Mutating a nanobody against the ribonuclease VapC

The target is VapC, a bacterial ribonuclease, and the binder is a 122-residue nanobody.

Target sequence: MIAIDTNVLLRYLLRDDEGQAERARRVIEGGERVLITDVVLAETVWTLAGRRYRATRADLIDLIHNLLQDANLRFEDDEVVWSALQAYRRTEADFADALIACKAEKLAAAGDELSTVYTFDDVALQLPGTAKP

Starting nanobody: QVQLQESGGGLVQAGGSLRLSCAAAGRTSGYLARGWFRQAPGKEREFVGTMLFLVDTPYYADSVKGRFIISRDNAKNTVYLQMNSLKPEDTAVYYCAAGKFPSTYPEGYDYWGQGTQVTVSS

Predicted structure:
């Protein structure tokens, strides 16, 4: 199994640099399982949603869903990413905030009951289990 | 399922221009990529260009870069291939394809149109 960073994933998806896009394709389609960590996924979504690329929320939902359905891609925890995607669909929260909330709940359940995820972001308060400090 | 319909092909003189259209219908959700391919008689299907709907930066084969422009009209669920400075070597059947991710390979696309003939005369 190999892992990729945000830049490799972006070159593969955008194909905005010929040489790097083809090298990214060779790595991602080279037959090894490919790990996308939570940091890489969150940064990819944030970058695409930003001023440079202006990807719509609907397109980002479809992208994340396509990544989860790809048999060659692996995630830190597919169940956490899927839950974050559902929260992203149902609220106006950013995907990174949804991922934070879902990951915190999953990790806490292993040893302790999670009571609250604290945030200053008004939109993130739409997520289950969140509060202002 | 996605249905793709190409149109706009025809006969044009070298140096001329032509615009192809690819209209998509059916369950298009999740099919964020469109590819253009072409096939001349006796040759394998050749990559022309690809576009990911998330962004406005299409990727092109070297042989058409600077001459061909991919664009889209979201209201009509249609992508276009503007072909400028056409050469006799551009003569082929042009195909539109739809997939989840952009690819330079035909195997990266799940749905294909029937194709439209482009003929460039000397």
């Amino acid at each position: 199994m190999i892992a990729i960073d945000t830049n490799v994933l972006l070159r593969y998806l955008l194909r905005d640099d010929e040489g790097q896009a083809e090298r990214a394709r060779r790595v991602i389609e080279g037959g090894e399982r490919v790990l996308i960590t939570d940091v890489v996924l969150a940064e990819t979504v944030w970058t695409l949603a930003g001023r440079r690329y202006r990807a719509t929320r609907a397109d980002l939902i479809d992208l994340i869903h396509n990544l989860l359905q790809d048999a060659n891609l692996r995630f830190e925890d597919d169940e956490v990413v899927w839950s974050a995607l559902q929260a992203y669909r149902r609220t106006e929260a950013d995907f990174a905030d949804a991922l934070i909330a879902c990951k915190a709940e999953k990790l806490a359940a292993a040893g302790d009951e999670l009571s609250t995820v604290y945030t200053f972001d008004d939109v993130a308060l739409q997520l289950p289990g969140t509060a202002k400090p | 399922q996605v249905q793709l319909q190409e149109s706009g092909g025809g006969l044009v003189q070298a140096g001329g221009s032509l615009r192809l259209s690819c209209a998509a219908a059916g369950r298009t959700s999740g099919y964020l990529a469109r590819g253009w391919f072409r096939q001349a008689p006796g040759k394998e299907r050749e990559f022309v260009g690809t576009m990911l709907f998330l962004v406005d930066t299409p990727y092109y084969a070297d042989s058409v870069k600077g001459r061909f422009i991919i664009s889209r009209d979201n209201a009509k669920n249609t992508v276009y291939l503007q072909m400028n400075s056409l050469k006799p070597e551009d003569t082929a059947v042009y195909y539109c394809a739809a997939g989840k991710f952009p690819s330079t390979y035909p195997e990266g696309y799940d749905y294909w149109g029937q194709g439209t003939q482009v003929t460039v005369s000397s």

The site on VapC is mostly helical. It combines hydrophobic residues (L13, L14, L63, L67) with charged and polar ones (E18, E22, R25, D59, D62, N66), and loops add R15, Y53 and A55. Numbering runs sequentially along each chain, not by an antibody scheme.

Nothing here is measured in a laboratory: the structures are predicted, and each effect is judged by a computed score for the interface. Every round mutates the parent sequence, meaning the best design so far, and is compared with it. Mutated residues always belong to the binder.

Round 1. L54→Y and V55→Y replace two aliphatic residues in CDR2. L54 rests on the target's A55, D59 and L63, and V55 on its L14 and Y53. The pair is computed to be strongly unfavorable and is dropped. The variant cannot be placed reliably on the target, perhaps because two bulky rings do not fit where the smaller side chains sit.

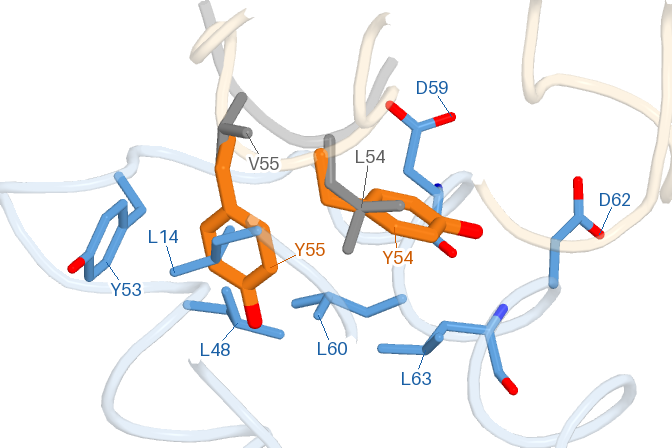
L54→Y and V55→Y laid onto the parent's pose near target L14, Y53, D59 and L63, with old side chains gray, new ones orange and target residues blue. Throughout, dashed lines are the polar contacts of just the one model drawn; the text follows the consensus of the predictions, so the two can differ.

Round 2. T50→D and F53→Y alter CDR2 residues that only graze the target's R15 and D59, respectively. The result is far inferior by the score, with no dependable binding pose, and is discarded. Such light contacts do not explain so large a loss.

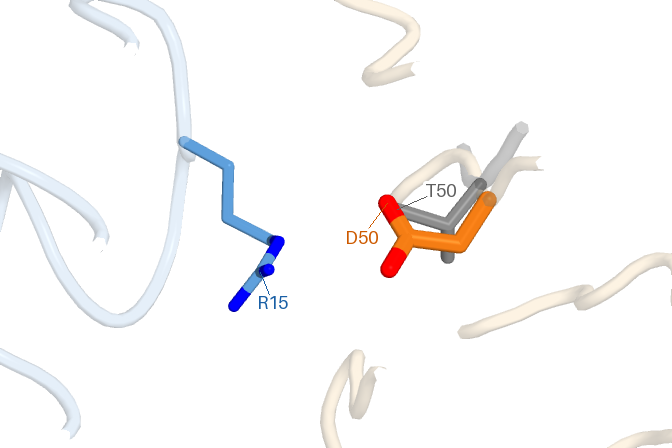
T50→D beside target R15.

Round 3. S29→P in CDR1 comes with L52→F in CDR2. S29 brushes the target's D62, and L52 lies against its L13. The combination is computed to be unfavorable and is not kept. Its placement is uncertain; proline may restrict CDR1, or the larger ring may crowd L13.

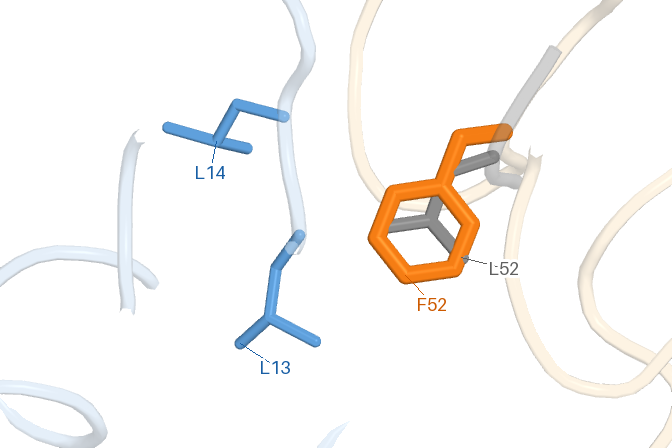
L52→F near target L13 and L14.

Round 4. T104→P changes a CDR3 threonine in faint contact with the target's R15 and E22. By the score it is inferior, so the parent sequence stands. No trustworthy pose emerges. Proline restricts the backbone, which may not suit the loop with its present neighboring residues.

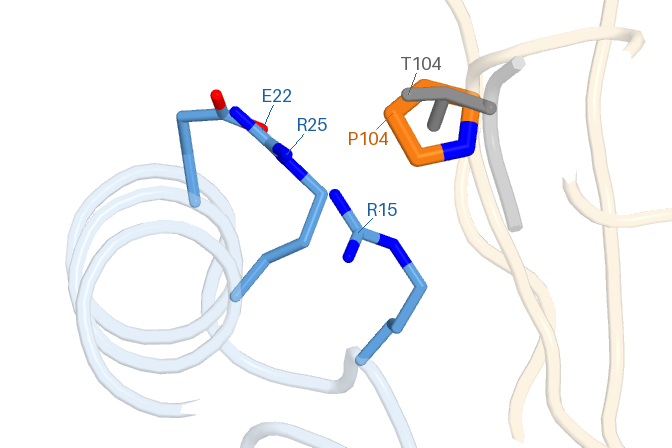
T104→P near target R15, E22 and R25.

Round 5. K100→F replaces a CDR3 lysine that lies against the target's N66 and hydrogen-bonds to it through the backbone. This mutation is computed to be unfavorable and is set aside. The complex is no longer predicted with confidence. A rigid, nonpolar ring is plausibly a poorer neighbor for asparagine than a flexible lysine.

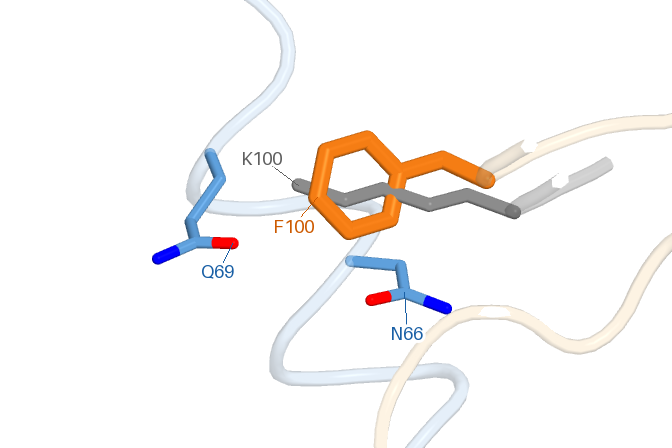
K100→F near target N66 and Q69.

Round 6. L52→N is paired with Y105→K in CDR3. L52 contacts the target's L13, while Y105 rests on its R25 and hydrogen-bonds to it. The score is essentially unchanged, and the parent sequence is retained. N52 forms a hydrogen bond to the backbone of L13, whereas K105 puts a positive charge near R25. Elsewhere, binder Y59 leaves target R15 and hydrogen-bonds to E18, binder F101 reaches target L63, and the backbone of binder P102 bonds to R15. The new bonds and the charge repulsion may offset each other.

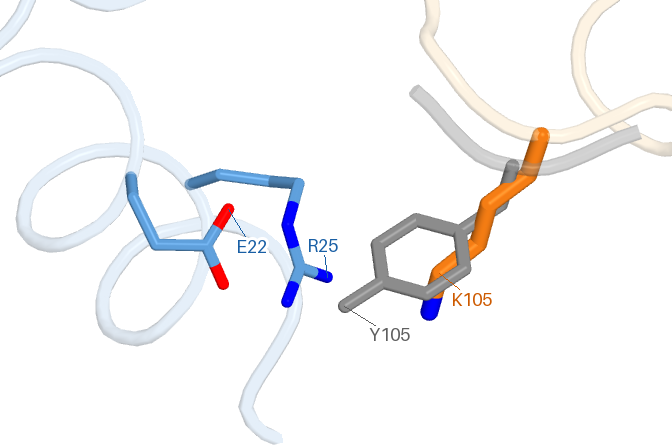
Y105→K near target E22 and R25.

Round 7. L32→Y enlarges a CDR1 leucine seated on the target's D62 and L63. The effect is computed to be highly unfavorable, and the leucine stays. The variant finds no convincing position on the target. Because this is a single mutation, it suggests that leucine's particular size and shape matter against this helix.

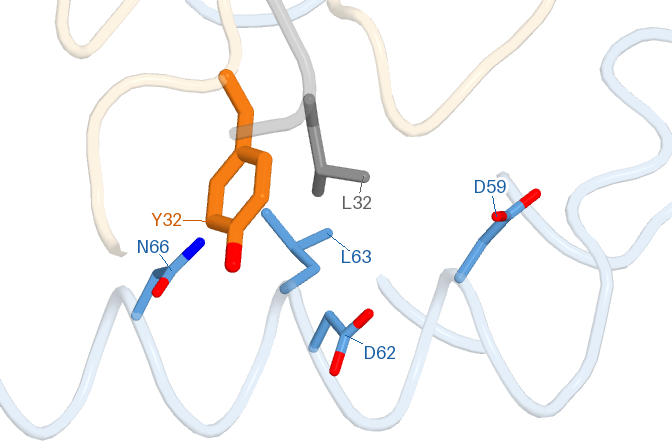
L32→Y near target D59, D62, L63 and N66.

Round 8. S29→T and P102→V introduce two β-branched residues. S29 has only marginal contact with the target's D62, while P102 in CDR3 sits against its L13 and R15. The variant is inferior by the score and is abandoned. Its pose is unresolved; branching close to the backbone may be awkward in either loop.

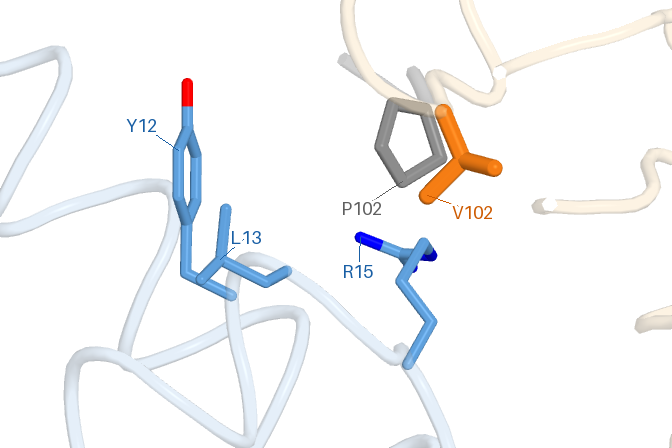
P102→V near target Y12, L13 and R15.

Round 9. L52→N is combined with P102→A. Both original residues lean on the target's L13, and P102 also meets R15. This pair is computed to be favorable and becomes the parent sequence. N52 again hydrogen-bonds to the L13 backbone, and A102 only skims R15. Binder Y59 again trades its contact with R15 for a hydrogen bond to E18. Binder L54 loses touch with target A55, and binder K65 loses its salt bridge to E18. The new hydrogen bonds and a less constrained CDR3 may outweigh these losses, but neither mutation is tested alone.

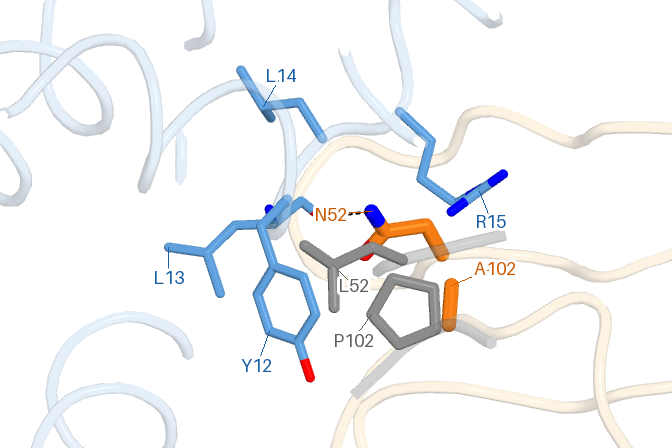
P102→A and L52→N near target Y12, L13, L14 and R15.

Round 10. L32→H and A102→W put aromatic rings in CDR1 and CDR3. L32 now covers the target's D59, D62 and L63, and A102 has slight contact with R15. The score marks the variant as much inferior, and it is rejected. No reliable complex is predicted. Histidine may be a poor substitute for leucine against L63, or tryptophan may be too large for the space beside R15.

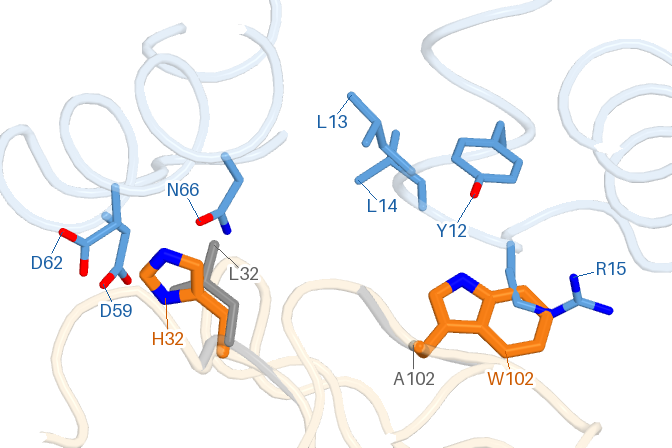
L32→H and A102→W laid onto the parent's pose near target L13, R15, D59 and D62.

Round 11. L54→F replaces a leucine that, in the current parent sequence, nestles against the target's L48, D59 and L63. It is computed to be strongly unfavorable and is not adopted. The pose becomes uncertain. Since phenylalanine is also hydrophobic, the likely problem is its size or flat shape, consistent with the tyrosine variant of round 1.

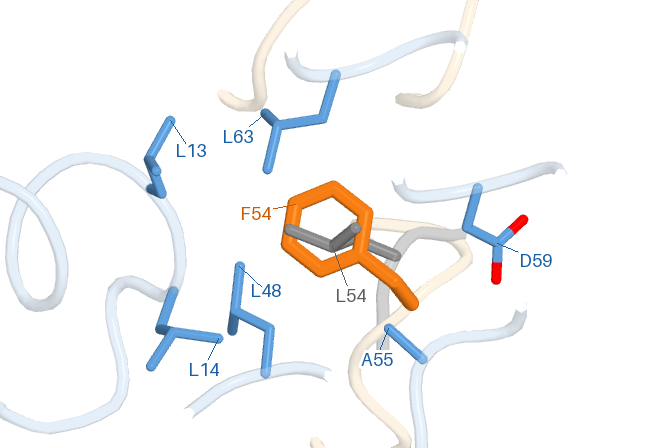
L54→F near target L48, A55, D59 and L63.

Round 12. F101→Y and E107→D are conservative mutations in CDR3. F101 lies on the target's L13, N66 and L67, and E107 has no lasting contact with the target. The variant is superior by the score, and both mutations carry forward. Y101 keeps those three contacts and adds Y12 and L63. Binder Y105 comes to rest on target E22 and gives up its hydrogen bond to R25. Broader coverage by the ring is a plausible cause, although an indirect effect of D107 cannot be excluded.

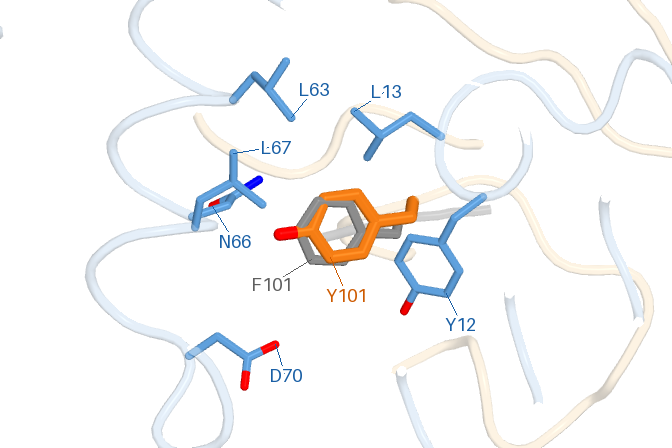
F101→Y near target Y12, L13, L63, N66 and L67.

Round 13. L32→N is made together with S103→D in CDR3. L32 contacts the target's D59, D62 and L63, and S103 just reaches R15. The outcome is computed to be very unfavorable, leaving the parent sequence in place. There is no credible pose to inspect. Asparagine is close to leucine in size but polar, so lost hydrophobic contact is one possibility; the added negative charge may also matter.

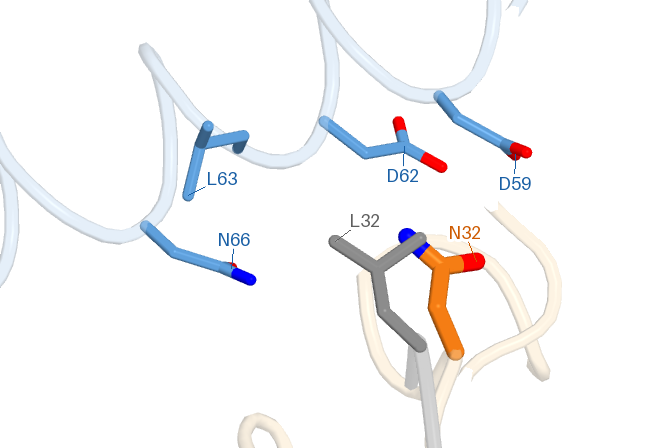
L32→N laid onto the parent's pose near target D59, D62, L63 and N66.

Round 14. T104→P is applied to the current parent sequence, in which T104 makes only glancing contact with the target's R15. The variant is superior by the score and becomes the new parent sequence. P104 packs against R15, whose long side chain offers a partly nonpolar surface. The same mutation is unfavorable in round 4, so its effect depends on context. Perhaps CDR3 accommodates this proline once P102 is gone, though the two parents also differ at positions 52, 101 and 107.

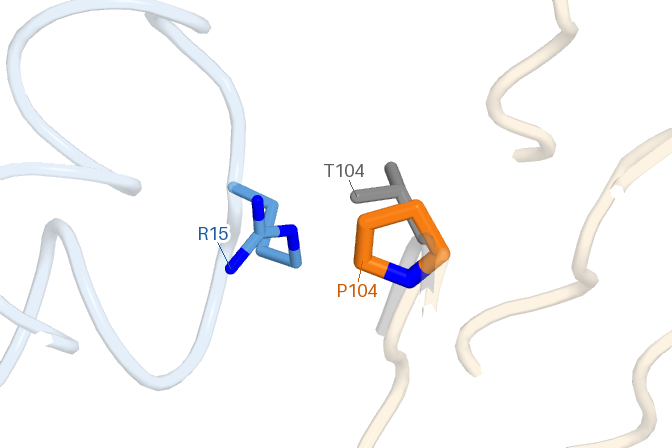
T104→P beside target R15.

Round 15. G30→L in CDR1 accompanies F53→H in CDR2. The backbone of G30 hydrogen-bonds to the target's D62 and N66, while F53 is barely in reach of its D59. These mutations are computed to be heavily unfavorable and are discarded. The binder's position is left in doubt. A side chain at 30 may obstruct the close backbone approach, but F53 is also replaced in the poor variant of round 2 and could matter for loop shape.

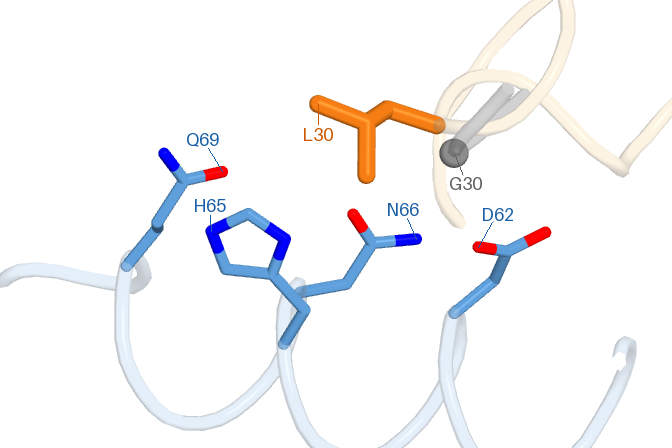
G30→L near target D62, H65, N66 and Q69.

Round 16. L32→K and L54→K bring positive charge near the target's acidic residues. Both leucines contact its D59 and L63, and L32 also contacts D62. By the score the variant is far inferior, and it is dropped. No well-defined pose results. Any attraction to the aspartates apparently fails to compensate for the loss of hydrophobic packing around L63.

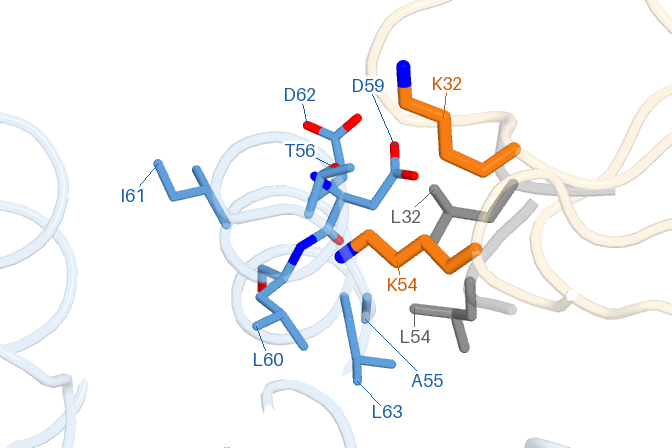
L54→K and L32→K laid onto the parent's pose near target A55, D59, D62 and L63.

Round 17. Y59→F removes the hydroxyl from a CDR2 tyrosine that lies on the target's E18 and hydrogen-bonds to it. The effect is computed to be about neutral, and the parent sequence keeps Y59. F59 rests on target R15 instead. Either the hydrogen bond contributes little or the new contact makes up for it.

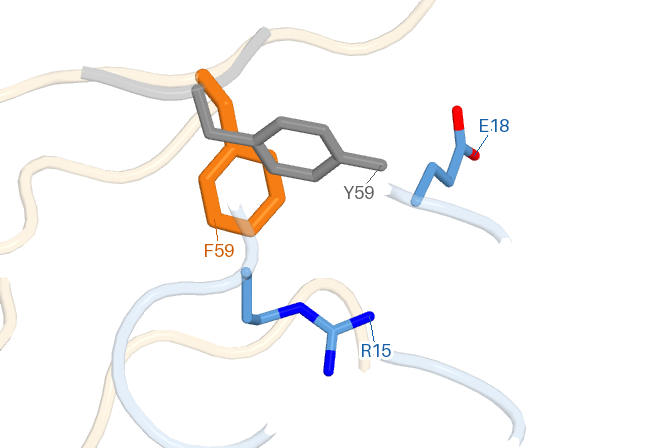
Y59→F near target R15 and E18.

Round 18. L32→V and L54→V shorten the two leucines that share the target's D59 and L63, with L32 also touching D62. The pair is markedly inferior by the score and is not retained. The prediction yields no secure pose. Valine is still hydrophobic, but it probably lacks the reach needed at one or both positions.

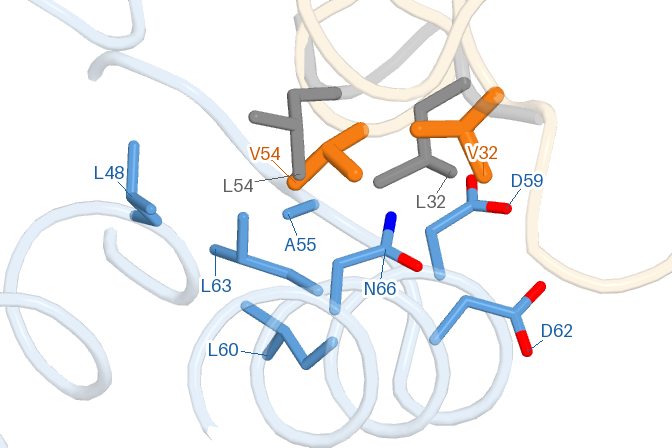
L54→V and L32→V near target L48, D59, D62 and L63.

The best design overall is the one from round 14, carrying L52→N, F101→Y, P102→A, T104→P and E107→D. It is far superior to the starting nanobody by the score, and its interface is predicted with confidence.

Final sequence: QVQLQESGGGLVQAGGSLRLSCAAAGRTSGYLARGWFRQAPGKEREFVGTMNFLVDTPYYADSVKGRFIISRDNAKNTVYLQMNSLKPEDTAVYYCAAGKYASPYPDGYDYWGQGTQVTVSS

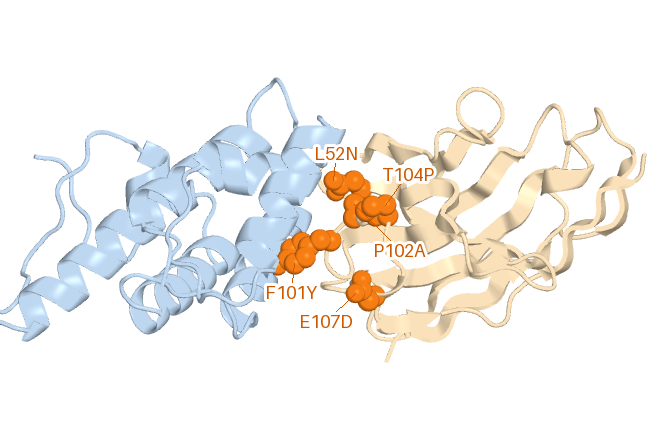
The final complex, with the target pale blue, the binder pale orange and side chains that differ from the start as orange spheres.

The predictions favor a binder that holds leucine at both 32 and 54, against the target's D59 and L63. Every variant that changes either one fares much worse, whether the replacement is aromatic, polar, charged or shorter, although only L32→Y and L54→F are tested alone. Nearby, the best design keeps G30 for backbone hydrogen bonds to target D62 and N66, and a compact V55 against target L14 and Y53. K100 is preferred to phenylalanine beside target N66.

Around the target's L13 and R15, the predictions favor a combination: asparagine at 52 bonding to the L13 backbone, tyrosine at 101 covering L13 and N66, a small alanine at 102, and proline at 104 against R15. That proline helps only in the later sequence, so it should not be transferred on its own. At the charged edge, binder position 59 accepts tyrosine or phenylalanine, and binder Y105 lies on target E22 and R25 with a hydrogen bond to E22. The changes to avoid, by these predictions, are added bulk at 32 and 54 and lysines that pursue the target's aspartates at the expense of the leucine pair.